Student: The target is a phosphoribulokinase/uridine kinase domain-containing protein from unclassified Bacteroidota, possibly just one domain of it.

Target sequence: MVIGIGGVSNAGKSTLARNLKKVFHEVDVVSLCQDDFAFPTSEIPKINGHTDWECTDSIDFDRFYKEALKQINLHELVILEGIFAFQDERLNNLMDLKLFLTLDKKTFLARKNKDIRWGKEPDWYVEHIWDSHQKYCRQHPFENTIILHTDKGLDAFEVAQKHLKEVYLLRNI

Starting minibinder: GLSKEERIAARQARLRAEIKYVLPFLDDEGLLAFVREVIAEARESGSYSVMDDLIAGINRLGIPIPPEVRQEIIDFARE

Backbone model:
Amino acid sequence: MVIGIGGVSNAGKSTLARNLKKVFHEVDVVSLCQDDFAFPTSEIPKINGHTDWECTDSIDFDRFYKEALKQINLHELVILEGIFAFQDERLNNLMDLKLFLTLDKKTFLARKNKDIRWGKEPDWYVEHIWDSHQKYCRQHPFENTIILHTDKGLDAFEVAQKHLKEVYLLRNI
Amino acid sequence: GLSKEERIAARQARLRAEIKYVLPFLDDEGLLAFVREVIAEARESGSYSVMDDLIAGINRLGIPIPPEVRQEIIDFARE
């Protein structure tokens, strides 16, 4: 069984993947983070002299696809998470559940301002992250995708867990 | 006395044994009662592994799933 988790930087994709793995701890579960499959920095396009992590050219989709197939053959449940989780139609066609985490720009900026894991990013690059996210959303119709609003009172984990429970239990019925 | 975890594990082991040795001989009423017991276990433990084993057992044995039993499983999955 294959689960896709998409969303902009700081939408909570990796946290959601970890929490789903904890709840399904008796299931053989693995997760792959697409960000780990970036091309070498020298091969990624530049924007204003900086590496553009926010374009699809930053990700080695063929390497991600091959690793995803390997994990699908080895494990009962595979979670594929990333900003561009739904870019590769070969993987989209294998997904039993597609989750997309969204939030409004105000909440995104607030979360990004608090996130110092990568140092303080320039304001123009934070805007570029958001603009790139909007461009990606306009290019992808998100058919058969559950949209999770992480900036509202909705517990995105509770909703995701409910959908995963349904898909898991009913897959062989 | 047994811990909560030990009680849950013992219940799971008993239900798995019943899936293996009792399931082939259940009529429709017995299967419905057994599915309800497995659902109750899943609610207590938070684990779906025994229910998944039951569904696999039904499929492996070619047992027709009565509509009432199928609906109980669907309703639980959608809770």

Tutor: Every structure and binding effect we discuss is computed rather than measured.

Student: Tighter or looser binding after the binder edits M51Y and I74Y?

Tutor: Looser, by prediction. M51 in helix 3 rests against target L169, and I74 in helix 4 grazes target L170. With both tyrosines, the binder has no reliable placement. The rings may be too bulky here, but neither can be blamed individually.

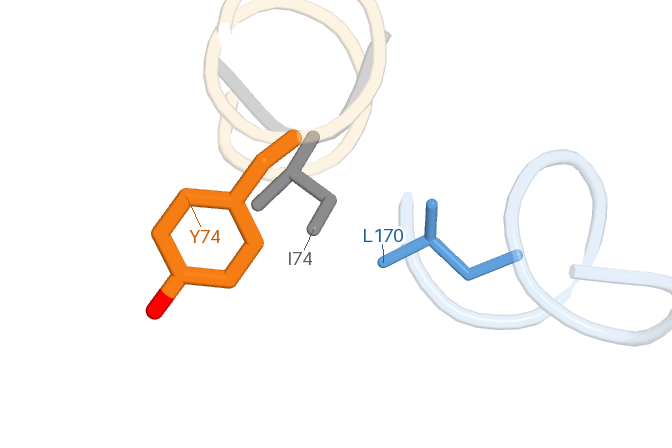
I74Y near target L170, with the variant overlaid on the parent pose; close-ups show the old side chain gray, the new one orange and target residues blue. Dashes in these pictures mark polar contacts in a single prediction; only those that persist from model to model count as bonds in the text.

Student: I only have budget for variants that improve binding. Does Q12L with Y48V qualify?

Tutor: It doesn't; predicted binding goes down. Q12 in helix 1 only brushes target E26, whereas Y48 in helix 3 lies against target F24, K165, Y168 and L169. No convincing complex emerges. Valine plausibly cannot cover what the ring covers, though Q12L may contribute.

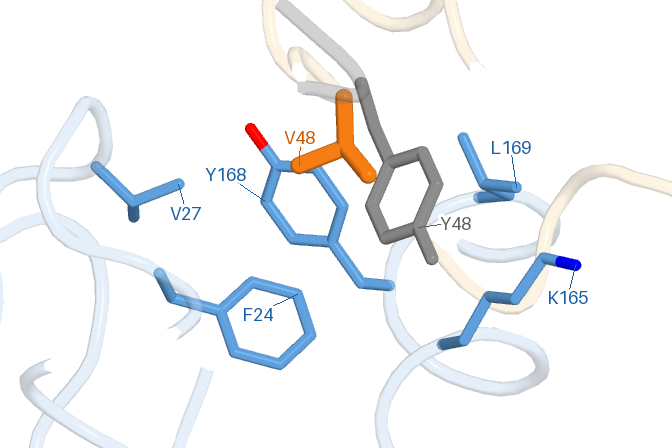
Y48V overlaid on the parent pose, with target F24, V27, K165, Y168 and L169.

Student: Would S47D likely compromise the hold of the binder on the target?

Tutor: Yes, it is predicted to. S47, in a binder loop, hydrogen-bonds to target E26. Aspartate would put a negative charge beside that glutamate, and repulsion may be why the variant finds no dependable pose.

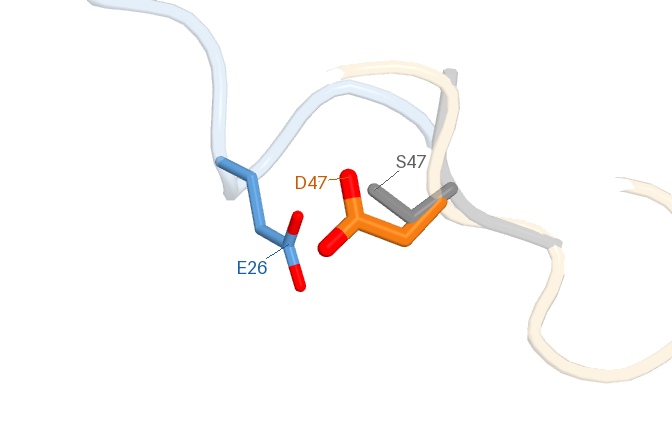
S47D overlaid on the parent pose, with target E26.

Student: Do Y48K and R78N make this a better binder?

Tutor: No, a worse one in the predictions, with its placement uncertain. The pair removes the ring at 48 and the salt bridge from R78, in helix 4, to target E166. Either loss could matter.

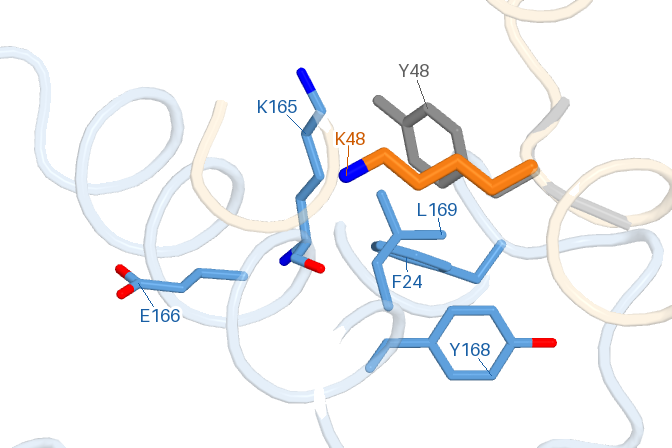
Y48K overlaid on the parent pose, with target F24, K165, E166, Y168 and L169.

Student: What do Q12E and A77E do to affinity?

Tutor: They lower predicted affinity. A77 in helix 4 nestles against target L169 and L170, a poor setting for a charge, and glutamate at 12 would be near the acidic target E26. Both are possible culprits, but there is no trustworthy pose to inspect.

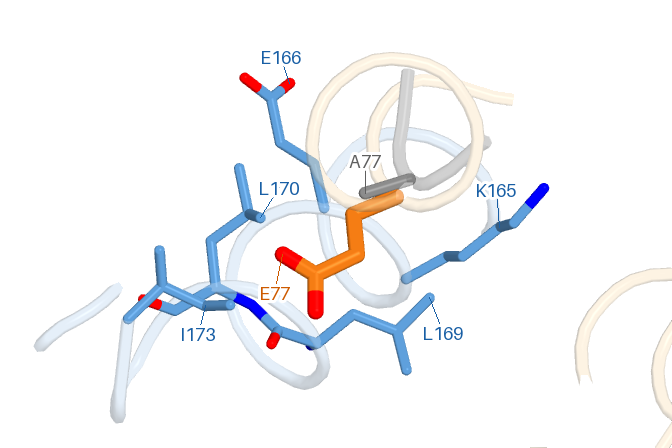
A77E overlaid on the parent pose, with target K165, E166, L169, L170 and I173.

Student: Tighter or looser after F76W?

Tutor: Looser, as modelled. Binder F76 in helix 4 touches target K165 and L169, and its backbone hydrogen-bonds to that lysine. With tryptophan, the docking becomes uncertain, so I suspect the double ring fits poorly.

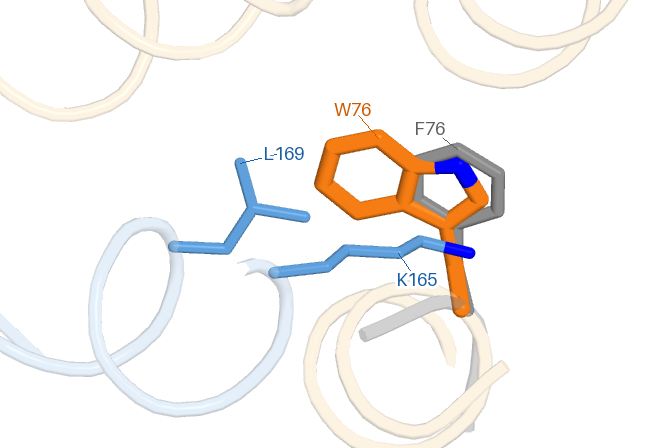
F76W overlaid on the parent pose, with target K165 and L169.

Student: Does M51L earn a place in my budget?

Tutor: It does; predicted binding goes up. Leucine keeps methionine's contact with target L169, while binder Y48 loses touch with target Y168. Those contacts don't explain the gain, although leucine is less flexible and may cost less to fix in place. M51L enters the parent sequence.

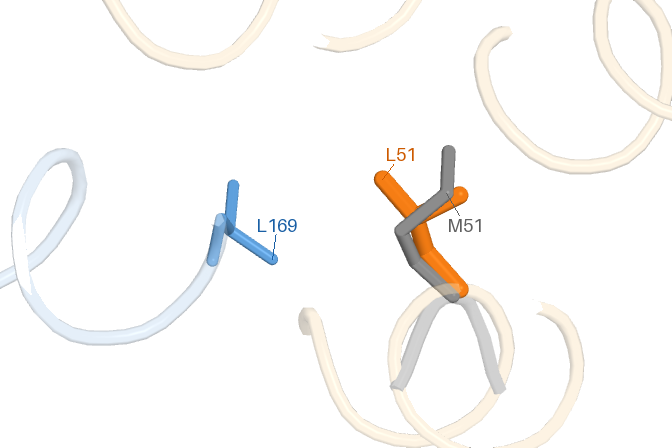
M51L with target L169.

Student: Would D52F with A56S compromise the hold?

Tutor: Unlikely; the predicted hold tightens greatly. Both sit in helix 3. D52 has a hydrogen bond to target Y168 and a salt bridge to target R171, but lies near the like charge of target E76. Phenylalanine instead meets target V23, F24, K165, Y168 and L169. A56 has no steady contact, whereas serine hydrogen-bonds to target E76.

The pose shifts too. Binder R16 and D53 engage target H25, binder S47 releases target E26, and binder Y48 trades target F24 and L169 for Q161. Covering a hydrophobic patch while relieving repulsion is a plausible explanation, though this variant cannot divide the credit. Both edits join the parent sequence.

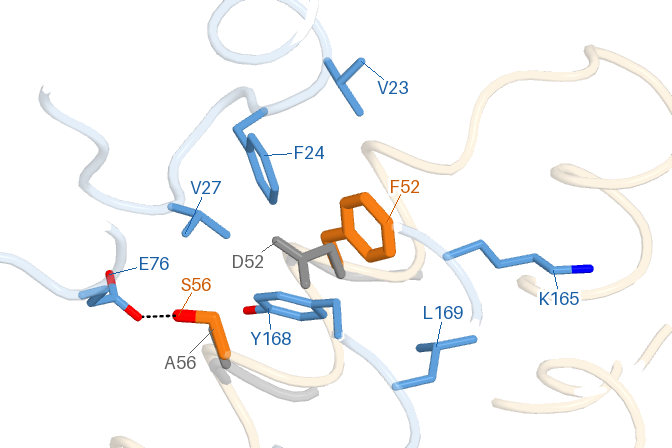
D52F and A56S, with the old binder overlaid on the new pose, among target V23, F24, V27, E76, K165, Y168 and L169.

Student: Does L51V make it a better binder?

Tutor: No, it is predicted to be about the same. The shorter valine only skims target L169. Hydrogen bonds from binder D53 to target H25 and from binder R60 to the target E26 backbone disappear, while the binder E79 backbone gains one to target K165. Close packing at 51 seems dispensable in this pose. The parent sequence keeps leucine.

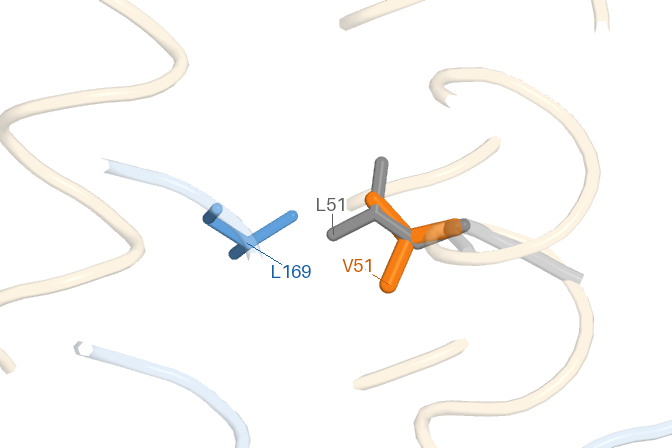
L51V with target L169.

Student: What do F52Y and F76Y do to affinity?

Tutor: They raise predicted affinity. Y52 keeps the phenylalanine's contacts and adds a hydrogen bond to the target K165 backbone. Binder Y76 retains its packing and backbone bond with K165 but leaves target L169. Binder Y48 loses target Q161, and binder D53 loses its bond to target H25. The new bond at 52 may help by anchoring the ring, but neither edit is tested alone. Both go into the parent sequence.

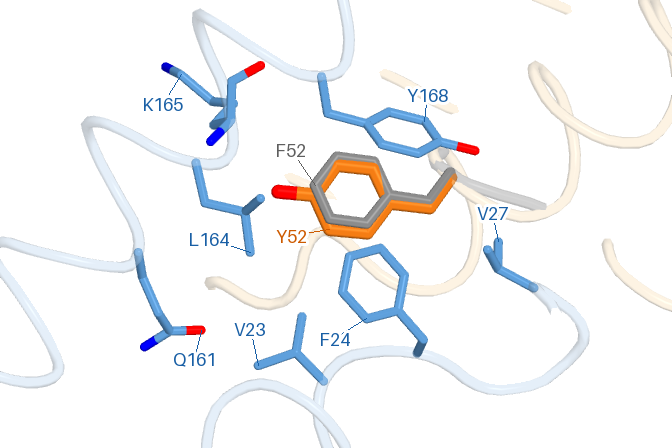
F52Y with target V23, F24, V27, Q161, L164, K165 and Y168.

Student: Tighter or looser after D53E and R70A?

Tutor: Looser, the predictions say. D53 in helix 3 hydrogen-bonds to the target E26 backbone; the longer glutamate still touches E26 but loses the bond. R70 in helix 4 lies along target I173 and bonds to its backbone, which alanine cannot do from its marginal contact. A new bond from binder S49 to the target V23 backbone apparently doesn't compensate.

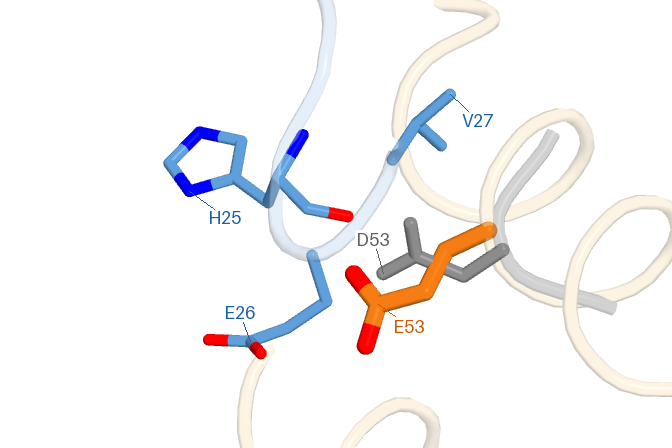
D53E with target H25, E26 and V27.

Student: On my budget, does R16D with N59A qualify?

Tutor: It doesn't; predicted binding falls sharply. R16 in helix 1 leans on target H25 and hydrogen-bonds to it, while aspartate makes no lasting contact. N59 in helix 3 bonds to the target N172 backbone, while alanine hardly reaches that residue.

The binder shifts, and its Y52 loses target F24 and K165, hydrogen bond included. Binder E5 picks up target H25, and binder Y48 picks up target F24 and Y168. I infer that one or both of the original polar residues help position the central ring.

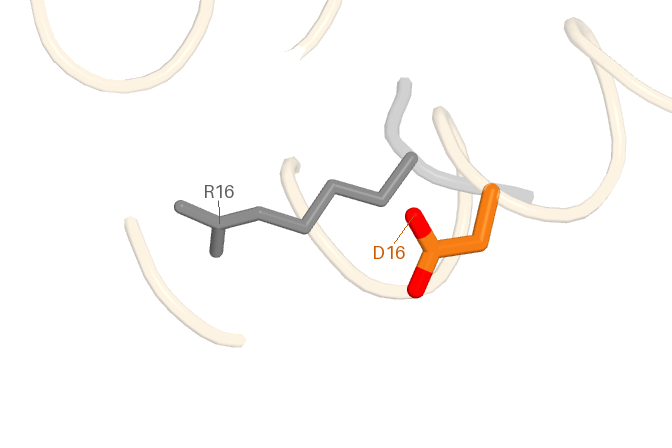
R16D, with the old binder overlaid on the new pose and no target residue close enough to draw.

Student: Would I65M with I74M compromise the hold?

Tutor: Unlikely; the predicted hold stays about the same. Position 65, in a loop, still contacts target I173, and 74 still contacts target L170 and I173, though binder R16 loses its bond to target H25. Methionine seems an adequate hydrophobic substitute. The parent sequence keeps both isoleucines.

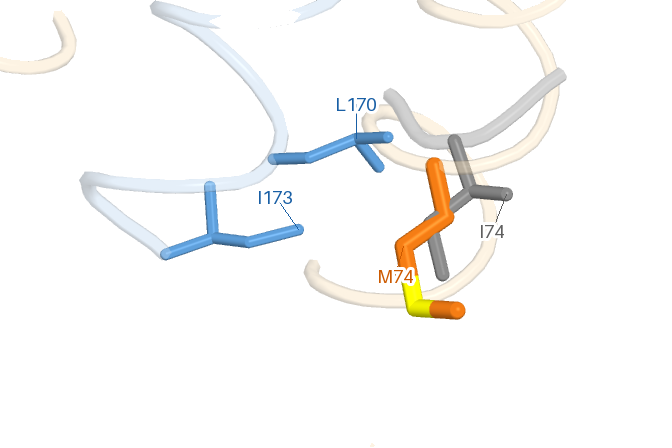
I74M with target L170 and I173.

Student: Does A77V make it a better binder?

Tutor: No, a worse one, as computed. Valine keeps alanine's contacts with target L169 and L170 and adds E166. However, binder I73 loses target L169, binder I74 loses target L170, and binder R60 loses its bond to the target E26 backbone. The extra bulk may prop helix 4 away, so one residue touches more while its neighbours touch less.

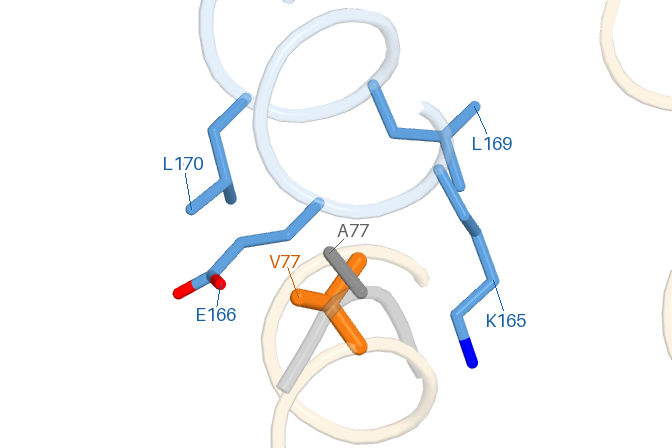
A77V with target K165, E166, L169 and L170.

Student: What does I63V do to affinity?

Tutor: Nothing meaningful; predicted affinity holds steady. Neither side chain at this loop position makes sustained contact with the target. The bond from binder R60 to the target E26 backbone drops out with no evident cost. The parent sequence is unchanged.

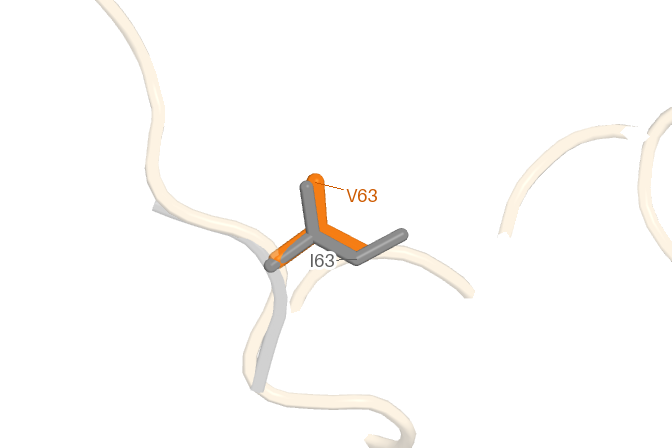
I63V, with no target residue close enough to draw.

Student: Tighter or looser after S56A?

Tutor: Neither, really, by prediction. Alanine gives up the hydrogen bond to target E76 and only brushes target V27, E76 and Y168, while binder D53 regains its bond to target H25. This suggests that D52F supplied most of the earlier large gain, although the background now differs. Serine stays in the parent sequence.

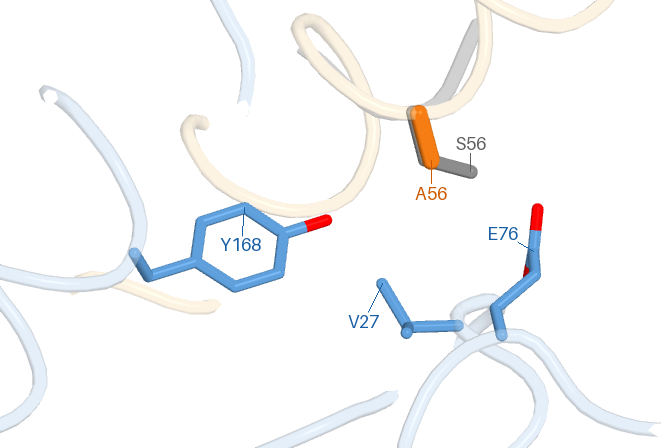
S56A with target V27, E76 and Y168.

Student: Is Y52R with A77L worth my budget?

Tutor: It isn't; predicted binding drops steeply, and no credible pose remains. Arginine replaces the ring on the hydrophobic patch with a charge near target K165, while leucine adds bulk against target L169 and L170, where even valine is unfavorable. Either or both could be responsible.

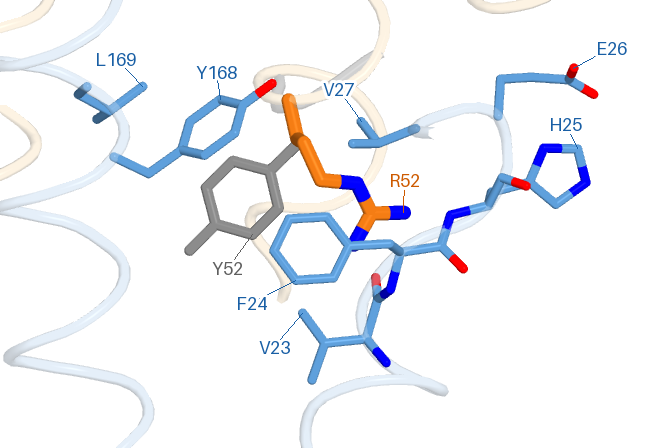
Y52R overlaid on the parent pose, with target V23, F24, H25, E26, V27, Y168 and L169.

Student: Would I55L compromise the hold?

Tutor: Unlikely; the modelled hold is about the same. I55 in helix 3 meets target Y168 and N172. Leucine also reaches target L169 and I173, and binder N59 gains a further bond to target N172. The contacts don't explain why this brings no benefit. The parent sequence keeps isoleucine.

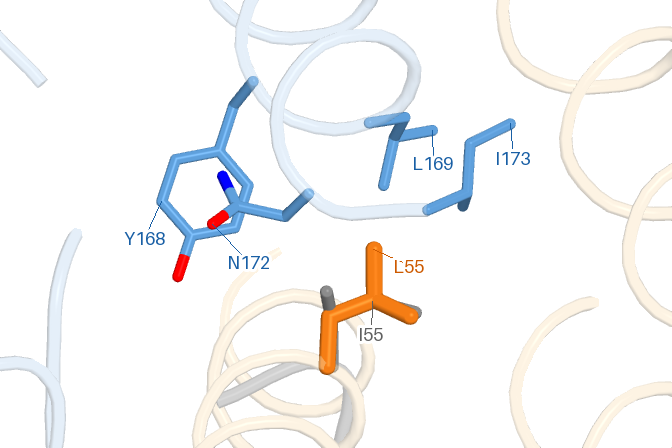
I55L with target Y168, L169, N172 and I173.

Student: Which design comes out best overall?

Tutor: The parent sequence carrying M51L, D52Y, A56S and F76Y. It is predicted to bind far better than the start, with a confidently modelled interface.

Final minibinder: GLSKEERIAARQARLRAEIKYVLPFLDDEGLLAFVREVIAEARESGSYSVLYDLISGINRLGIPIPPEVRQEIIDYARE

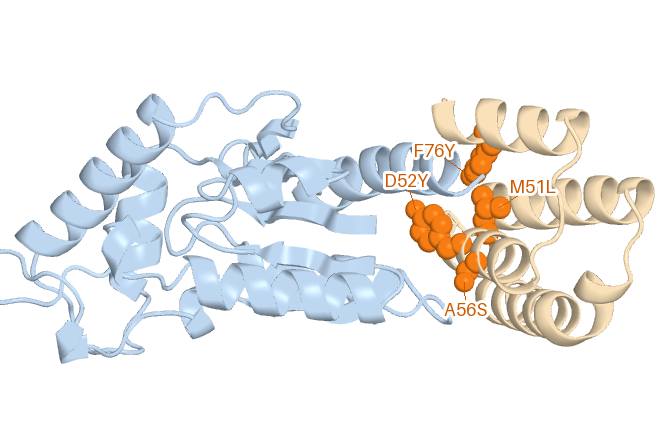
The final complex, with the target pale blue, the binder pale orange and side chains that differ from the start as orange spheres.

Student: So what does this target want from a binder?

Tutor: The predictions favor an aromatic ring at binder position 52, covering target V23, F24, K165, Y168 and L169, with tyrosine also bonding to the K165 backbone. Around it, they favor moderately sized hydrophobic residues at binder 51, 55, 65, 73 and 74, against the target stretch from Y168 to I173. Binder 77 does best as alanine, while 48 and 76 offer tyrosines to target K165.

They also favor keeping the binder's polar contacts: R16 to target H25, D53 to the target E26 backbone, N59 to the target N172 backbone and R70 to the target I173 backbone. Those are tested only in pairs, so their individual worth is uncertain. Binder 56 accepts serine or alanine.

The predictions discourage a charge at 52 and bulk at 77 and, in the starting pose, tryptophan at 76 or aspartate at 47 beside target E26. An added contact seems worthwhile only when the rest of the binder can stay seated.